# Nanobody variants against Salmonella gallinarum ribonuclease H

The target was ribonuclease H from Salmonella gallinarum, an enzyme that cleaves the RNA strand of RNA-DNA hybrids. The site combined a cluster of acidic side chains, the face of a neighbouring helix and a hydrophobic patch where that helix meets a loop.

Target sequence: MLKQVEIFTDGSCLGNPGPGGYGAILRYRGHEKTFSEGYTLTTNNRMELMAAIVALEALKEHCEVTLSTDSQYVRQGITQWIHNWKKRGWKTAEKKPVKNVDLWKRLDAALGQHQIKWVWVKGHAGHPENERCDELARAAAMNPTQEDSGYQAEA

Starting nanobody sequence: EVQLVESGGGLVQPGRSLTLSCAASGSTFSKDIFGWYRQAPGKQRELVAAIIGEQTYYADSVKGRFTISRDNAKNSIYLQMNSLRPEDTALYYCARLEFFPTRKIYWGQGTQVTVSS

Folding the sequences together gives this model.
Amino acid sequence: MLKQVEIFTDGSCLGNPGPGGYGAILRYRGHEKTFSEGYTLTTNNRMELMAAIVALEALKEHCEVTLSTDSQYVRQGITQWIHNWKKRGWKTAEKKPVKNVDLWKRLDAALGQHQIKWVWVKGHAGHPENERCDELARAAAMNPTQEDSGYQAEA
Amino acid sequence: EVQLVESGGGLVQPGRSLTLSCAASGSTFSKDIFGWYRQAPGKQRELVAAIIGEQTYYADSVKGRFTISRDNAKNSIYLQMNSLRPEDTALYYCARLEFFPTRKIYWGQGTQVTVSS
């Protein structure tokens, strides 16, 4: 039987682009581990992706993961876009590079290591773990110490 | 409904000081991040300073010269700008950043700061 873990995620950015951060909580049998980091120049969507990536990569074995996010961008990518991106060698239908492709590839690889049950959080009260992740992400964004080397500004 | 009204902009000589003010209206004030952003012609809008509670953030270009502060009793946010340079010339916006679950950003109308001889 696979270990059943819960992951909660949130990303935050003070400008879009601008300083940003992510927060994630990994929970297993009542034990919690938190993840948070701030970046000097990034986007909200990149921080939403990073939260899931970091928490998944922290797992040391194949798990059954319940993964919660309120990101419409992550939801659309996972439910609508990723299948075709992979078929097209990570290009859009217009043959442009997929935005944030570096993180999408990393997330895809991390997801493939586990059995994933997505929970698409719809904004509103009743999600205390996602609120905690938001607080972690906000604090990280206010004190960014890392560079998002994969971020490329658009002209 | 949240409204943000900036004031205090103007034309000043290099090396002088200005204080920008942002009057906020609406309900809760303490949980959100407030920020000052600026946009020079032909450039992207950039974050200058931000405040939540007692925690502050400053862009490298303004550290040591600008100070953000808040007065909860007046529902106001301030930006003290010292040692102004021509590079500080921009339209300055106050913003209120709500996070989970609403994720709305409220912008003021902007106040022009021009630093020129």

All structures and binding outcomes here were computed rather than measured, and may be mistaken. Residues are numbered sequentially along each chain, not by an antibody scheme. Each round was built on and compared with the parent sequence, the best design up to that point.

## 1. Four edits across the CDRs

Changing isoleucine 33 to phenylalanine, isoleucine 52 to methionine, tyrosine 57 to phenylalanine and phenylalanine 99 to glutamine was predicted to render the binder far less potent than the parent sequence.

Binder Ile33 in CDR1 and Ile52 and Tyr57 in CDR2 had surrounded target Met142, while Phe99 in CDR3 had rested against target Asp134 and Arg138. The variant could not be placed reliably, so its contacts offered no explanation and no single edit could be blamed. All four were dropped.

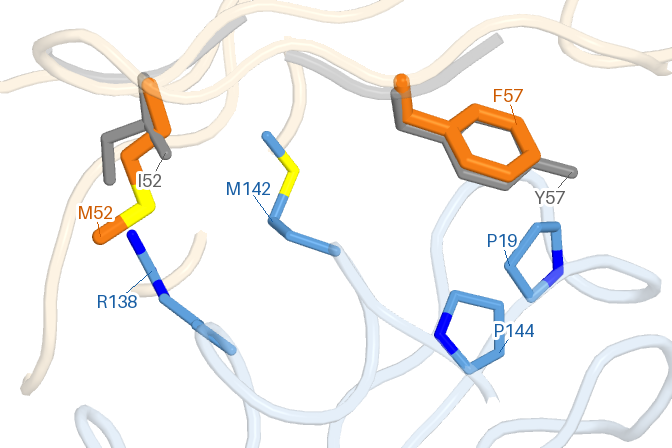
Tyrosine 57 to phenylalanine and isoleucine 52 to methionine, with old side chains in gray, new ones in orange and target Pro19, Arg138, Met142 and Pro144 in blue. These views use one predicted model apiece and draw its polar contacts as dashes; the text counts only contacts that most of the models share.

## 2. Proline 101 to asparagine

Set against the parent sequence, the proline 101 to asparagine variant was modelled as a roughly equivalent binder. In CDR3, Pro101 had leaned on target Gly123 and His124, whereas asparagine found no lasting partner. Its neighbours lost some contacts and gained others, including a backbone hydrogen bond from binder Phe99 to target Arg138, which may have compensated. Proline stayed.

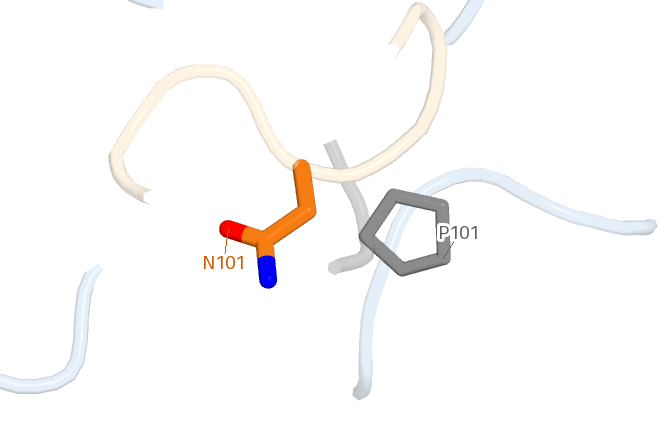
Proline 101 to asparagine, with the old binder overlaid on the new pose and no target residue near enough to draw.

## 3. Arginine 103 to lysine

With the edit of arginine 103 to lysine, the nanobody was expected to bind far better than the parent sequence. This CDR3 arginine had formed salt bridges with target Asp10, Glu48 and Asp70, plus a hydrogen bond to the backbone of target Gly11.

Lysine kept the salt bridges and lost the hydrogen bond. Its compact ammonium group may have fitted among the carboxylates more easily than a broad guanidinium, although the contacts alone did not explain so large a gain. The edit was carried forward.

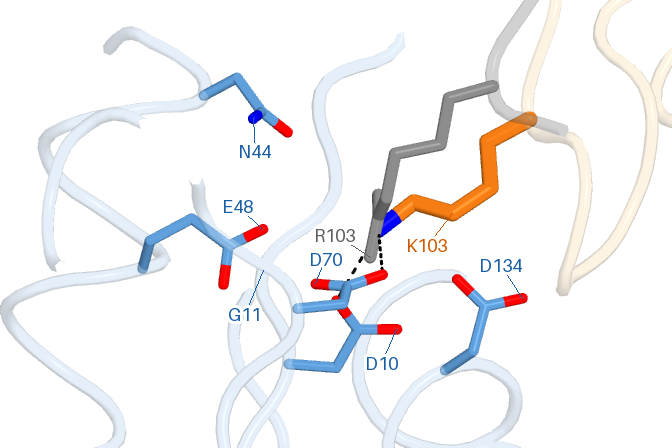
Arginine 103 to lysine, among target Asp10, Gly11, Asn44, Glu48, Asp70 and Asp134.

## 4. Proline 101 to threonine

The prediction for proline 101 to threonine placed it far below the parent sequence. The pose shifted, and the binder residue left target Gly123 and His124 to graze the region around Asp10, Glu48 and Asp70. Binder Lys31 lost a salt bridge to target Glu131, and binder Ile33 and Gln55 came away from target Met142.

Since asparagine had been tolerated, albeit beside Arg103, the trouble may have been threonine's branched shape more than the loss of the proline ring. The edit was discarded.

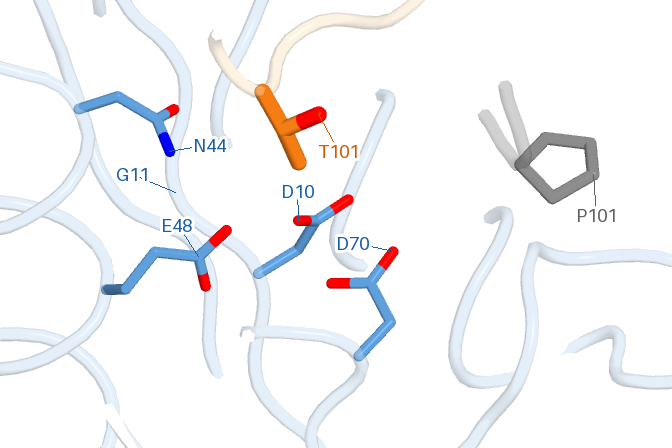
Proline 101 to threonine, with the old binder overlaid on the new pose near target Asp10, Gly11, Asn44, Glu48 and Asp70.

## 5. Isoleucine 52 to valine

The isoleucine 52 to valine variant's predicted affinity stayed near that of the parent sequence. Though a carbon shorter, valine still reached target Met142 from CDR2. Binder Ile33 lost contact with target Leu14 and Met142 at no evident cost. Isoleucine was retained.

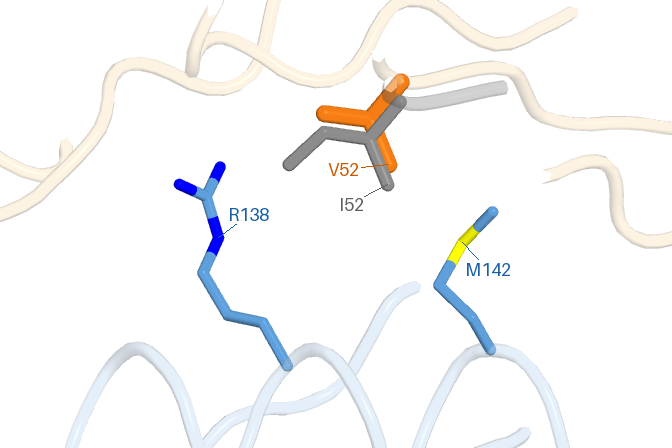
Isoleucine 52 to valine, beside target Arg138 and Met142.

## 6. Alanine 50 to glutamate

Changing alanine 50 to glutamate was predicted to leave the binder far less potent than the parent sequence. The alanine's methyl group, in CDR2, had sat against target Met142. No dependable pose emerged for the variant, but a longer, charged side chain plausibly did not fit this close hydrophobic contact. The edit was dropped.

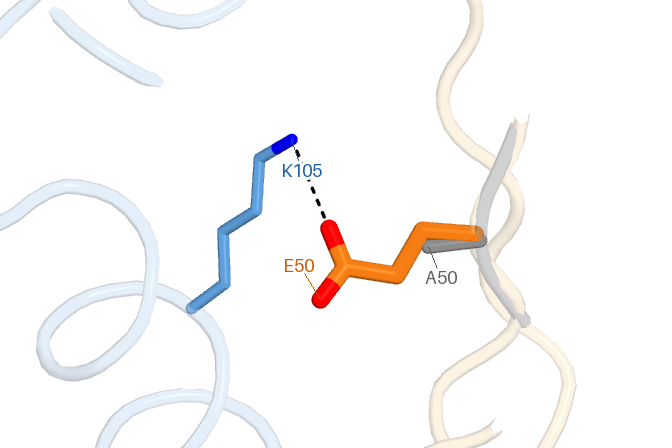
Alanine 50 to glutamate, with the old binder overlaid on the new pose and target Lys105 drawn.

## 7. Threonine 56 to valine

The threonine 56 to valine variant was computed to be about as strong a binder as the parent sequence. Both side chains only brushed target Met142, so swapping a hydroxyl for a methyl at this peripheral CDR2 position probably mattered little. Threonine stayed.

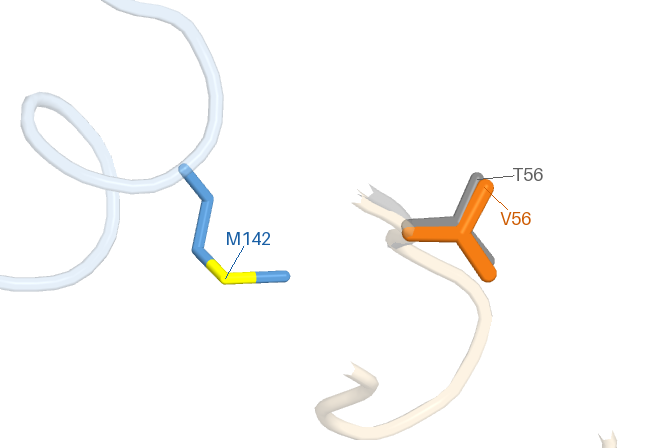
Threonine 56 to valine, near target Met142.

## 8. Tyrosine 57 to methionine

With the edit of tyrosine 57 to methionine, the nanobody was expected to bind about as well as the parent sequence. The ring had covered target Pro19, Met142 and Pro144, while methionine reached Leu14, Pro19 and Met142. A flexible hydrophobic chain thus appeared able to stand in for an aromatic one on this patch. The edit was not kept.

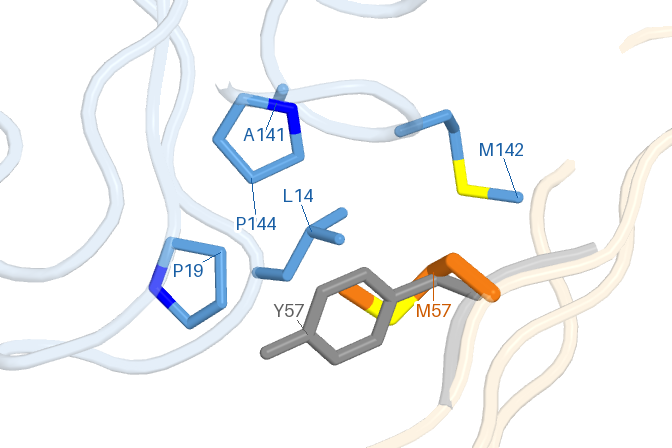
Tyrosine 57 to methionine, with target Leu14, Pro19, Ala141, Met142 and Pro144.

## 9. Alanine 50 to leucine

Modelling of alanine 50 to leucine placed it far below the parent sequence. Alanine had touched target Met142, but the leucine variant's position on the target was too uncertain to interpret. Because a hydrophobic replacement fared badly just as a charged one had, lack of room was the likeliest shared cause. Alanine was retained.

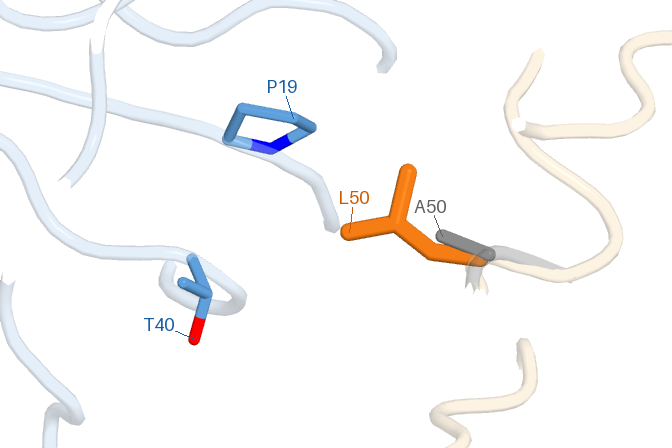
Alanine 50 to leucine, with the old binder overlaid on the new pose and target Pro19 and Thr40 drawn.

## 10. Edits at positions 55, 97, 99 and 100

After changing glutamine 55 to leucine, leucine 97 to glutamine, phenylalanine 99 to serine and phenylalanine 100 to tyrosine, predicted affinity remained about that of the parent sequence.

In CDR2, Leu55 traded a hydrogen bond to the backbone of target Ala139 for nonpolar contact with that residue. In CDR3, Gln97 largely gave up leucine's contact with target Leu14, and Ser99 only skimmed the target helix where phenylalanine had covered Glu131, Asp134, Glu135 and Arg138. Binder Tyr100 added hydrogen bonds to the backbone of target Ala125 and His127. Gains and losses may have cancelled, and none of the edits was carried forward.

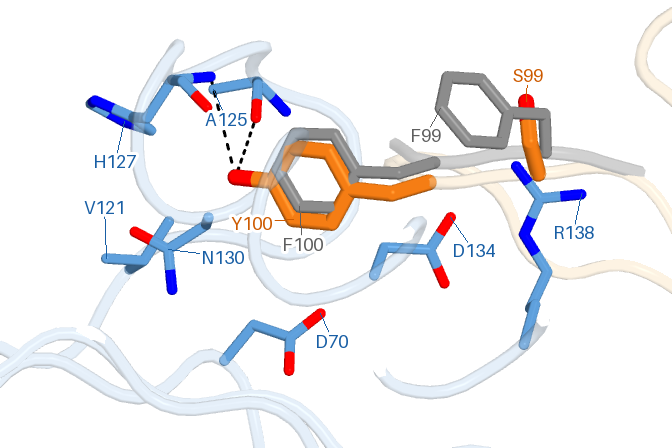
Phenylalanine 100 to tyrosine and phenylalanine 99 to serine, with target residues including Asp70, Ala125, His127, Asp134 and Arg138.

## 11. Isoleucine 52 to tyrosine

Changing isoleucine 52 to tyrosine was predicted to make the binder more potent than the parent sequence. Isoleucine, like valine, had touched only target Met142, whereas tyrosine extended along the helix to Arg138 and Ala139 as well. Binder Gln55 also settled against target Ala139, though binder Ile33 lost target Met142. The ring's broader coverage of the helix probably accounted for the gain, and Tyr52 joined the parent sequence.

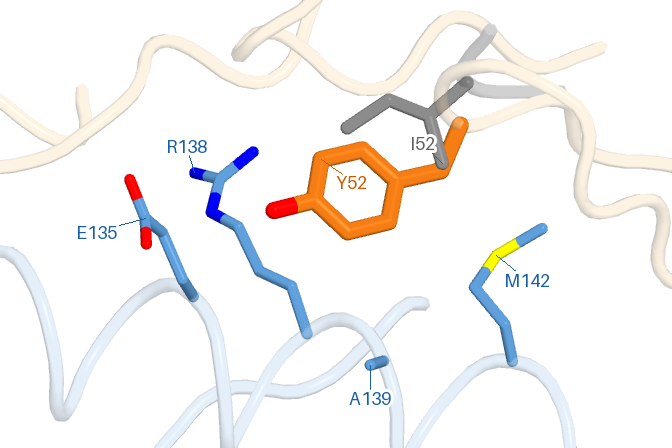
Isoleucine 52 to tyrosine, with target Glu135, Arg138, Ala139 and Met142.

## 12. Glutamine 55 to phenylalanine

Compared with the parent sequence, the glutamine 55 to phenylalanine variant was modelled as a similar binder. The ring preserved contact with target Ala139 and Met142 but could not form glutamine's hydrogen bond to the Ala139 backbone. Added nonpolar surface may have offset that loss. The edit was not adopted.

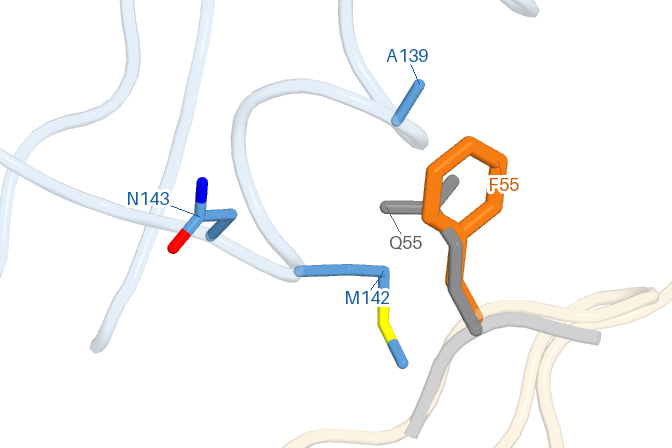
Glutamine 55 to phenylalanine, beside target Ala139, Met142 and Asn143.

## 13. Edits at positions 55, 99, 100 and 102

With the edits glutamine 55 to leucine, phenylalanine 99 to glycine, phenylalanine 100 to serine and threonine 102 to serine, the nanobody was expected to bind slightly better than the parent sequence.

Binder Ser100 gave up the ring's contacts with target Val121, His127 and Asn130, but formed hydrogen bonds to Asp10 and Asp70 and kept its backbone hydrogen bond to Asp134. A small hydroxyl plausibly suited these acidic surroundings. Binder Gly99 scarcely met the helix, Leu55 lay against target Ala139 and Met142 without glutamine's hydrogen bond, and position 102 had no stable contact before or after. The small gain could not be assigned to one edit, and all four were carried forward.

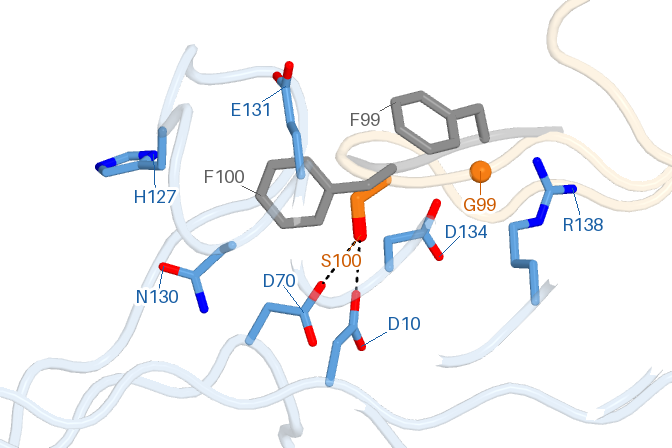
Phenylalanine 100 to serine and phenylalanine 99 to glycine, with target residues including Asp10, Asp70, Glu131, Asp134 and Arg138.

## 14. Lysine 103 to tyrosine

The prediction for lysine 103 to tyrosine placed it about level with the parent sequence. The salt bridges to target Asp10, Glu48 and Asp70 disappeared. Instead, tyrosine hydrogen-bonded to target Glu48 and the Gly11 backbone and rested against Gly11, Ser12 and Asn44, while binder Ser100 gained a hydrogen bond to target His124. Positive charge therefore seemed replaceable in this version of the loop. Lysine was retained.

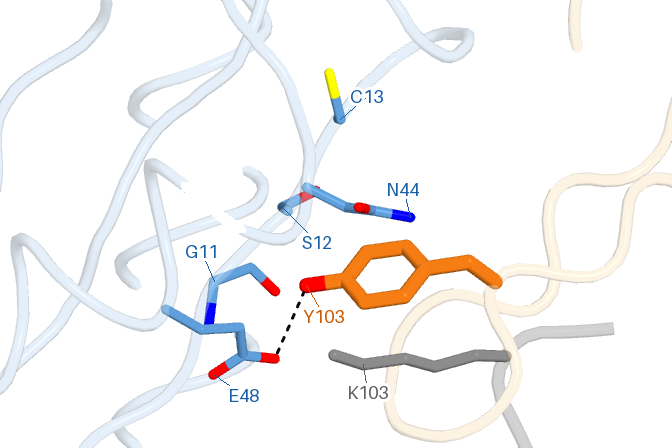
Lysine 103 to tyrosine, with the old binder overlaid on the new pose near target Gly11, Ser12, Cys13, Asn44 and Glu48.

## The best design and what the target wants

The best design came from round 13 and was predicted to bind far better than the start, with a confidently modelled interface. It carried Tyr52, Leu55, Gly99, Ser100, Ser102 and Lys103.

Final sequence: EVQLVESGGGLVQPGRSLTLSCAASGSTFSKDIFGWYRQAPGKQRELVAAIYGELTYYADSVKGRFTISRDNAKNSIYLQMNSLRPEDTALYYCARLEGSPSKKIYWGQGTQVTVSS

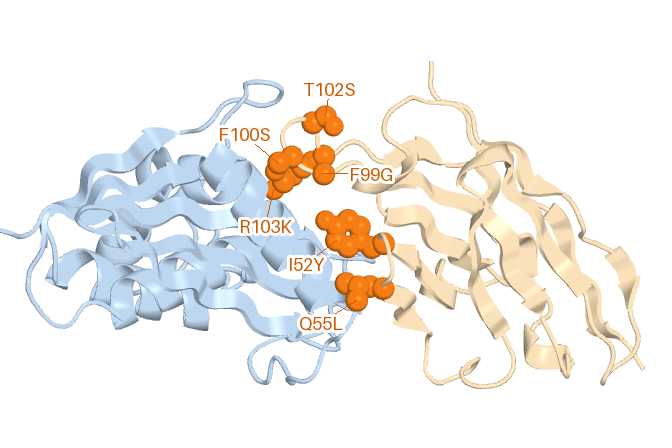
The whole final complex, with the target in pale blue, the binder in pale orange and side chains that differ from the start as orange spheres.

At the target's acidic cluster of Asp10, Glu48 and Asp70, the predictions favored hydrogen-bond donors from CDR3. Lysine at binder position 103 was much preferred to arginine, and tyrosine matched it in the later loop. Binder Ser100 also reached the cluster, although it was tested only alongside other edits, and neither position 99 nor 100 needed a ring.

Around target Leu14, Pro19 and Met142, the predictions favored a largely hydrophobic surface, supplied by binder Ile33, Leu47, Ala50, Tyr52, Leu55, Tyr57 and Leu97. Position 50 did best small, and position 52 did best with a tyrosine spanning the helix, while 55, 56 and 57 accepted the single edits tried. The changes to avoid were larger side chains at 50, threonine at 101 and the combined edits of round 1.